# Walking a nanobody across the surface of 3-dehydroquinate dehydratase

The target was 3-dehydroquinate dehydratase, an enzyme of the shikimate pathway, which makes the precursors of aromatic amino acids. The binder was a nanobody, a single antibody domain that meets its target mostly through three loops, CDR1, CDR2 and CDR3. Every structure and every binding effect described here was computed, and none was measured.

Target sequence: MSAKAKILLVNGPNLNLLGRREPGHYGHHTLDSIVQNMKNTANSADVELEHIQSNAEHELIDAIHSTDANFIIINPAAFTHTSVAIRDAILGVAIPFIEVHLSNVHAREPFRHHSYFSDKAVGVICGLGADGYQFALKSAINRLQGPSA
Starting nanobody sequence: QVQLVESGGGLVQAGGSLRLSCAASGRTGILNAMGWFRQAPGKEREFVAAINLNGGSAYYADSVKGRFTISRDNAKNTVYLQMNSLKPEDTAVYYCAARVRRSKEYTEETFHYWGQGTQVTVSS

Residues are numbered straight along each chain. The target's site was built from separate stretches: the start of the chain (M1 to K6), E48, a segment from I64 to N70, another from V93 to P96, and the tail from R143 to A149. Much of it was small or greasy, such as A3, A94, P96 and P147, but charges sat among these, notably K4, K6, E48 and D68.

In the starting model, the binder's CDR1 met the target's tail, CDR2 met P96, and CDR3 lay along the start of the chain and the 64–70 segment. Each step below changed the parent sequence, meaning the best design so far.

## 1. H112→D

The way I see it, H112→D was predicted to be a non-event for binding, and the parent sequence stayed as it was. H112, in the binder's CDR3, had rested against the target's A3, while its side chain hydrogen-bonded to the backbone of S2. D112 kept the A3 contact but not the hydrogen bond. Both side chains are polar, which may be why the exchange cost so little.

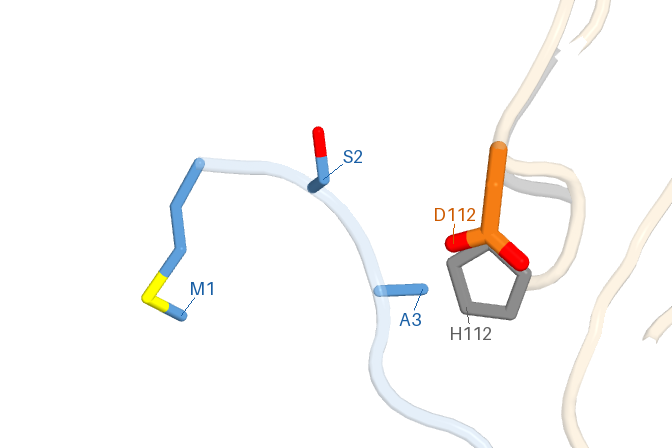
H112→D in close-up, with the old side chain in gray, the new one in orange and the target's M1, S2 and A3 in blue. The close-ups each come from a single predicted structure, whose polar contacts are dashed; a bond that most other predictions lack is treated as absent in the text.

## 2. E109→T + Y113→W

The sequence containing E109→T + Y113→W was predicted to bind the target with unchanged tightness, so neither edit was carried forward. Both positions lie in CDR3, at the edge of the contact. E109 had only grazed the target's M1, and Y113 only grazed A3; neither replacement held a lasting contact. Probably there was little at either position to lose.

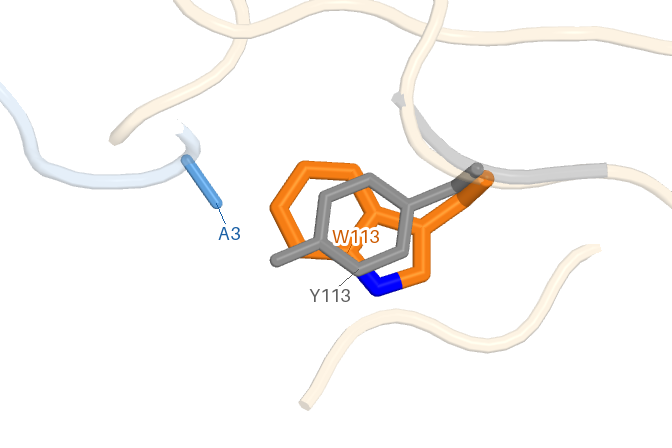
Y113→W in close-up, with the target's A3.

## 3. R101→A

With R101→A in place, binding to the target was predicted to be weaker than for the parent sequence, which was kept. R101, in CDR3, had formed salt bridges with the target's E48 and D68, and its side chain hydrogen-bonded to the backbone of K4. It did this despite sitting near K6, a like charge. The model gave no reliable placement for A101, but alanine has no charge with which to answer E48 and D68, a likely reason for the loss.

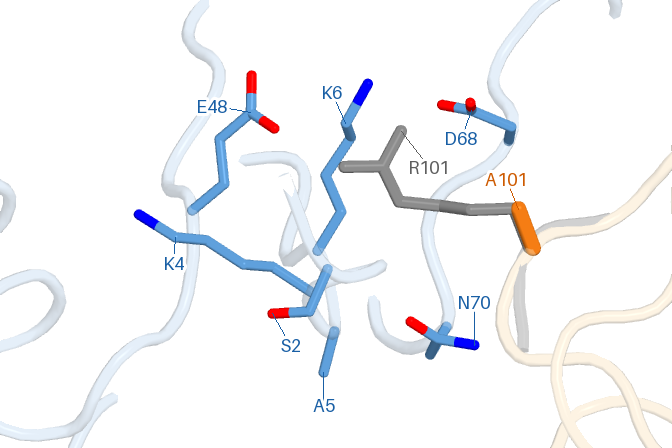
R101→A in close-up, with the target's S2, K4, A5, K6, E48, D68 and N70.

## 4. V100→W

The way I see it, V100→W was predicted to be a loss for binding, and the parent sequence was unchanged. V100, next to R101 in CDR3, had nestled against the target's A3, and its backbone hydrogen-bonded to N70. W100 could not be placed with confidence, so its contacts can't be compared. Tryptophan is far larger than valine, and this spot may not have had room for it.

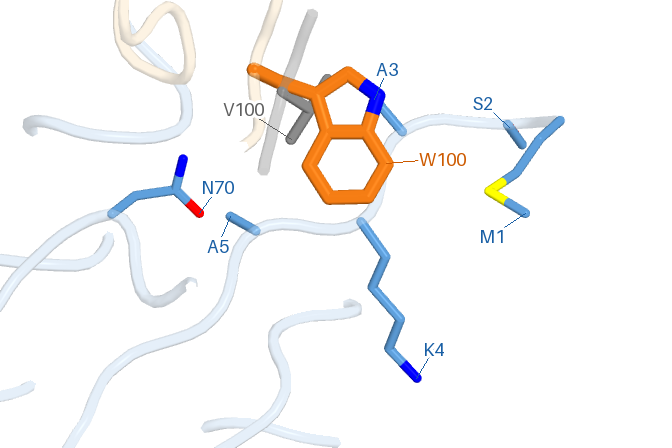
V100→W in close-up, with the target's M1, S2, A3, K4, A5 and N70.

## 5. N54→F + H112→N

The sequence containing N54→F + H112→N was predicted to bind the target more tightly, and it became the new parent sequence. In CDR2, N54 had touched only the target's P96; F54 spread over A94, I95 and P96, a greasy patch that plausibly suits an aromatic ring. In CDR3, N112 kept the contact with A3, and its side chain hydrogen-bonded to the backbone of both M1 and S2. R101 also gained contact with M1. The edits came together, so the gain can't be divided between them.

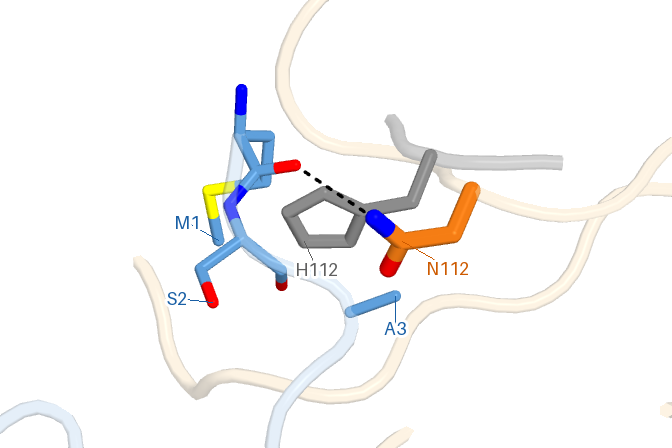
H112→N in close-up, with the target's M1, S2 and A3.

## 6. R101→Y

With R101→Y in place, binding to the target was predicted to be far weaker than for the parent sequence, so R101 stayed. The arginine was now touching the target's M1, S2, K6 and D68 as well as keeping its salt bridges with E48 and D68. Y101 had no dependable position in the model. Tyrosine is large and polar but carries no positive charge, so size alone probably can't stand in for arginine here.

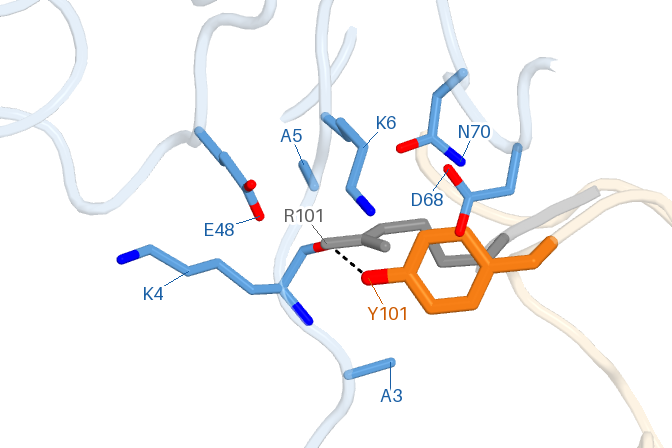
R101→Y in close-up, with the target's A3, K4, A5, K6, E48, D68 and N70.

## 7. N112→L

The way I see it, N112→L was predicted to be a loss for binding, and N112 was kept. L112 leaned on the target's M1 and A3, but its side chain could not replace the hydrogen bonds to the backbone of M1 and S2. R101 also lost its contact with M1. The likely lesson is that extra grease did not repay the lost polar contacts.

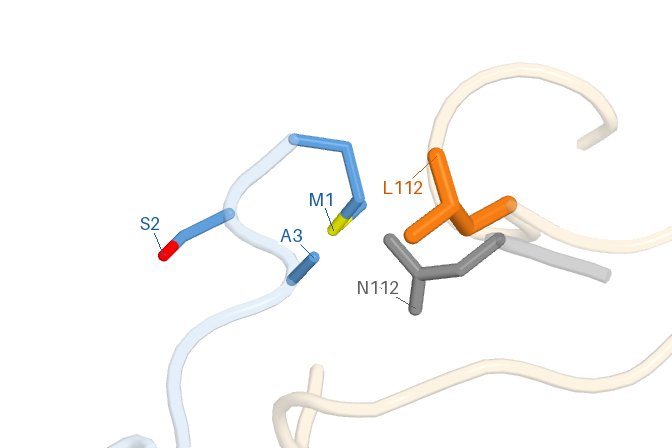
N112→L in close-up, with the target's M1, S2 and A3.

## 8. G55→S

The sequence containing G55→S was predicted to bind the target far more tightly, and it became the new parent sequence. G55, beside F54 in CDR2, had no lasting contact, and S55 itself only brushed the target's A94. The clearer changes were nearby: the side chains of R27 and N52 now hydrogen-bonded to the backbone of L144 and A94, while V100 lost its backbone hydrogen bond to N70. These shifts fit a gain, but they don't fully explain its size.

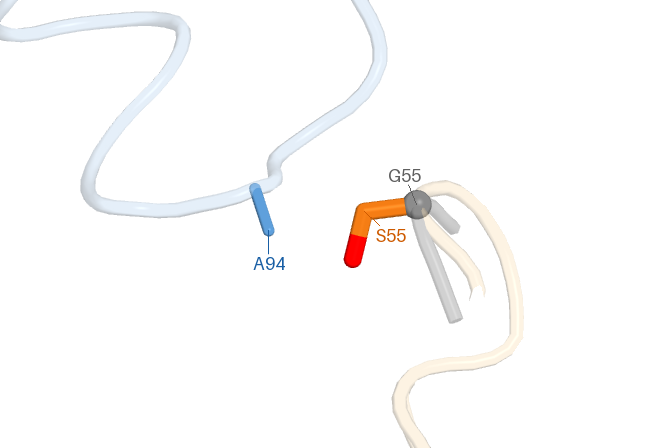
G55→S in close-up, with the target's A94.

## 9. S55→N + S103→M

With S55→N + S103→M in place, binding to the target was predicted to be about the same as for the parent sequence, which was kept. N55 touched A94 as lightly as S55 had. In CDR3, M103 settled against the target's M1 and D68, where S103 had only skimmed M1. N77, in the framework, gained a hydrogen bond to S148, while R102 lost its packing against D68. Perhaps these small changes offset one another.

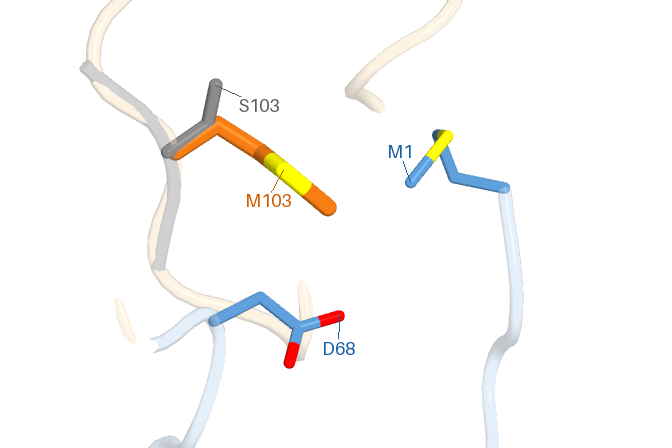
S103→M in close-up, with the target's M1 and D68.

## 10. G26→V + V100→M

The way I see it, G26→V + V100→M was predicted to be a large loss for binding, and neither edit was kept. G26, at the edge of CDR1, had lightly touched the target's P147; V26 lightly touched A149 instead. M100 moved from A3 to A5, and its backbone regained the hydrogen bond to N70. Meanwhile R27 exchanged its hydrogen bond to L144's backbone for one to R143's and lost contact with Q145. The disturbance may lie behind the loss, but the two edits can't be separated.

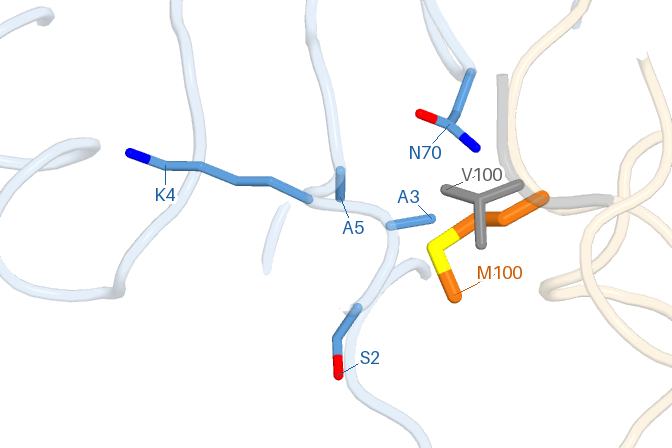
V100→M in close-up, with the target's S2, A3, K4, A5 and N70.

## 11. Y113→W

The sequence containing Y113→W was predicted to bind the target far more loosely, so Y113 stayed. This edit had changed little in step 2, but there it came with E109→T and in an earlier parent sequence. Here W113 pressed more firmly on the target's A3, yet R27, across in CDR1, lost its hydrogen bond to L144's backbone. That lost bond may have contributed, though the contacts don't account for so large a drop.

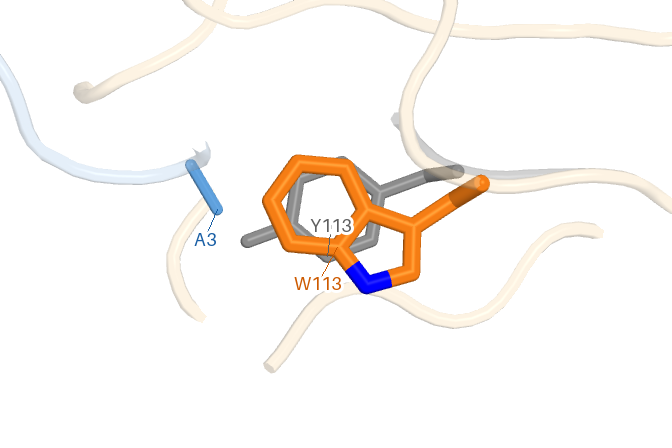
Y113→W in close-up, with the target's A3.

## 12. F54→W

With F54→W in place, binding to the target was predicted to be far weaker than for the parent sequence, and F54 was kept. W54 still covered P96 and also reached L144. Around it, however, the side chains of R27, N52 and R102 lost hydrogen bonds to the backbone of L144, A94 and H65. Tryptophan's greater bulk may have pushed the neighboring loops out of register.

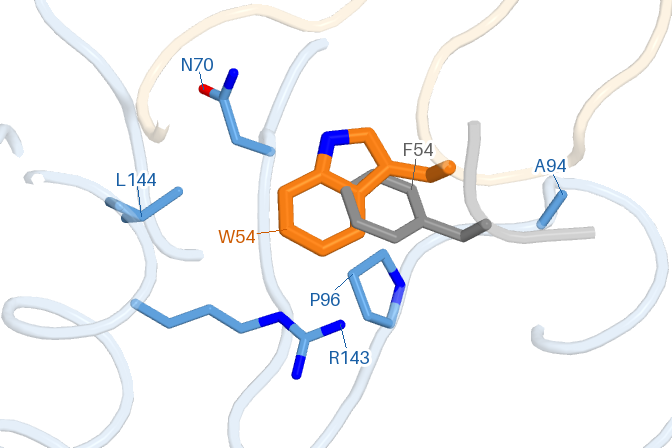
F54→W in close-up, with the target's N70, A94, P96, R143 and L144.

## 13. K104→Y

The way I see it, K104→Y was predicted to be a non-event for binding, and the parent sequence stood. K104, in CDR3, had only grazed the target's H65, while the side chain of Y104 hydrogen-bonded to H65's backbone. One added polar contact in this spot apparently counted for little.

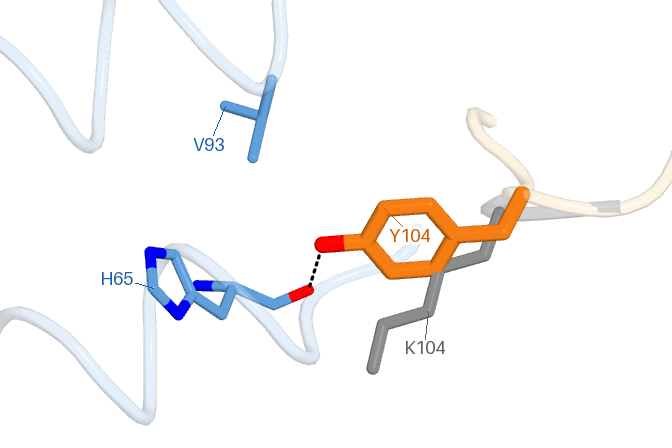
K104→Y in close-up, with the target's H65 and V93.

## 14. T28→S + G29→N

The sequence containing T28→S + G29→N was predicted to bind the target far more loosely, and neither edit was kept. In CDR1, T28 had hydrogen-bonded to the target's S148 through both its backbone and its side chain, and G29 had paired backbone to backbone with G146. Neither replacement could be placed reliably. Asparagine is much bulkier than glycine and may have upset that close pairing, but the edits were not tested apart.

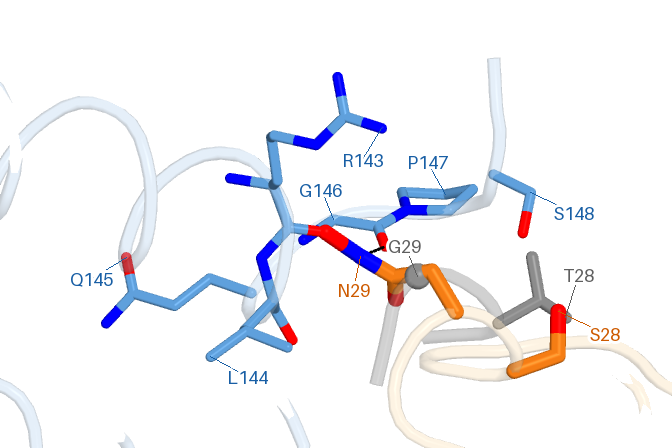
T28→S and G29→N in close-up, with the target's R143, L144, Q145, G146, P147 and S148.

## 15. V100→F

With V100→F in place, binding to the target was predicted to be far weaker than for the parent sequence, so V100 stayed. F100 kept contact with A3, and its backbone regained the hydrogen bond to N70. Elsewhere, R101 lost its salt bridge with E48, while I30 and R102 lost backbone pairings with L144 and D68. New contacts from R27, I30 and N77 did not make up for this. The larger ring probably displaced its neighbors.

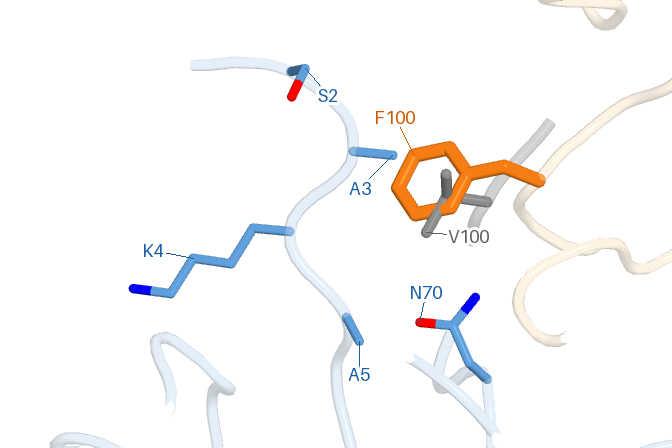
V100→F in close-up, with the target's S2, A3, K4, A5 and N70.

## 16. T28→L

The way I see it, T28→L was predicted to be a gain for binding, and it was carried into the new parent sequence. T28's hydrogen bonds to S148 disappeared. In their place, L28 packed against the target's P147, S148 and A149, and its backbone paired with that of G146. A greasy side chain plausibly suits this mostly nonpolar stretch of the tail better than threonine does.

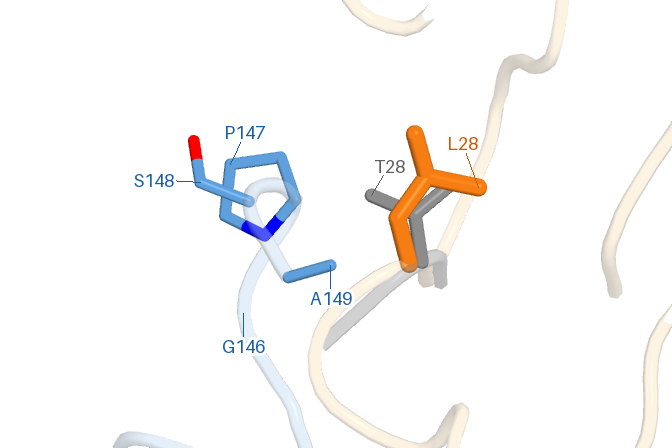
T28→L in close-up, with the target's G146, P147, S148 and A149.

## 17. V100→L

The sequence containing V100→L was predicted to bind the target far more loosely, and V100 was retained. L100 still touched A3, and its backbone again hydrogen-bonded to N70. But L28 lost its pairing with G146 and its contact with P147, and R27 lost its packing on Q145. Leucine is only slightly larger than valine, which suggests that this position tolerates little extra size.

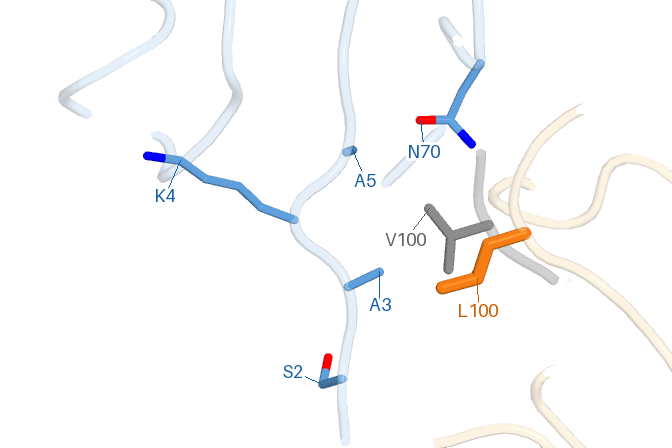
V100→L in close-up, with the target's S2, A3, K4, A5 and N70.

## The best design

The best design was the parent sequence from step 16, which differs from the start by T28→L, N54→F, G55→S and H112→N. It was predicted to bind far more tightly than the starting nanobody.

Final nanobody sequence: QVQLVESGGGLVQAGGSLRLSCAASGRLGILNAMGWFRQAPGKEREFVAAINLFSGSAYYADSVKGRFTISRDNAKNTVYLQMNSLKPEDTAVYYCAARVRRSKEYTEETFNYWGQGTQVTVSS

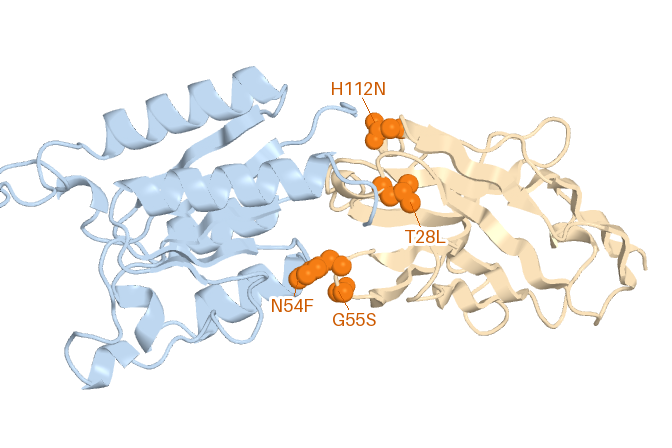
The whole final complex, with the target in pale blue, the binder in pale orange and the side chains that differ from the start shown as orange spheres.

## What this target wants from a binder

The predictions favored a charged anchor in CDR3. R101 answered the target's E48 and D68, and neither alanine nor tyrosine could replace it. Beside it, position 100 favored valine: tryptophan, phenylalanine and leucine each did worse alone, as did methionine alongside G26→V. The backbone hydrogen bond to N70 was no guide here, since it returned in several much weaker variants.

Position 112, facing M1 to A3, favored a polar side chain. Asparagine beat leucine directly, but its advantage over histidine was seen only together with N54→F.

In CDR2, phenylalanine at 54 suited the greasy patch around I95 and P96, although its gain arrived with H112→N; tryptophan was too much. Serine at 55 was strongly favored over glycine, for reasons the contacts only partly show.

In CDR1, leucine at 28 suited P147 to A149. It is sensible to leave G29 alone, though its replacement was tested only with T28→S.

At the edges, K104→Y changed little, while Y113→W ranged from harmless to very costly depending on the surrounding sequence. The predictions therefore favor keeping the arginine anchor, matching greasy side chains to greasy patches, and avoiding added bulk where the loops already fit closely.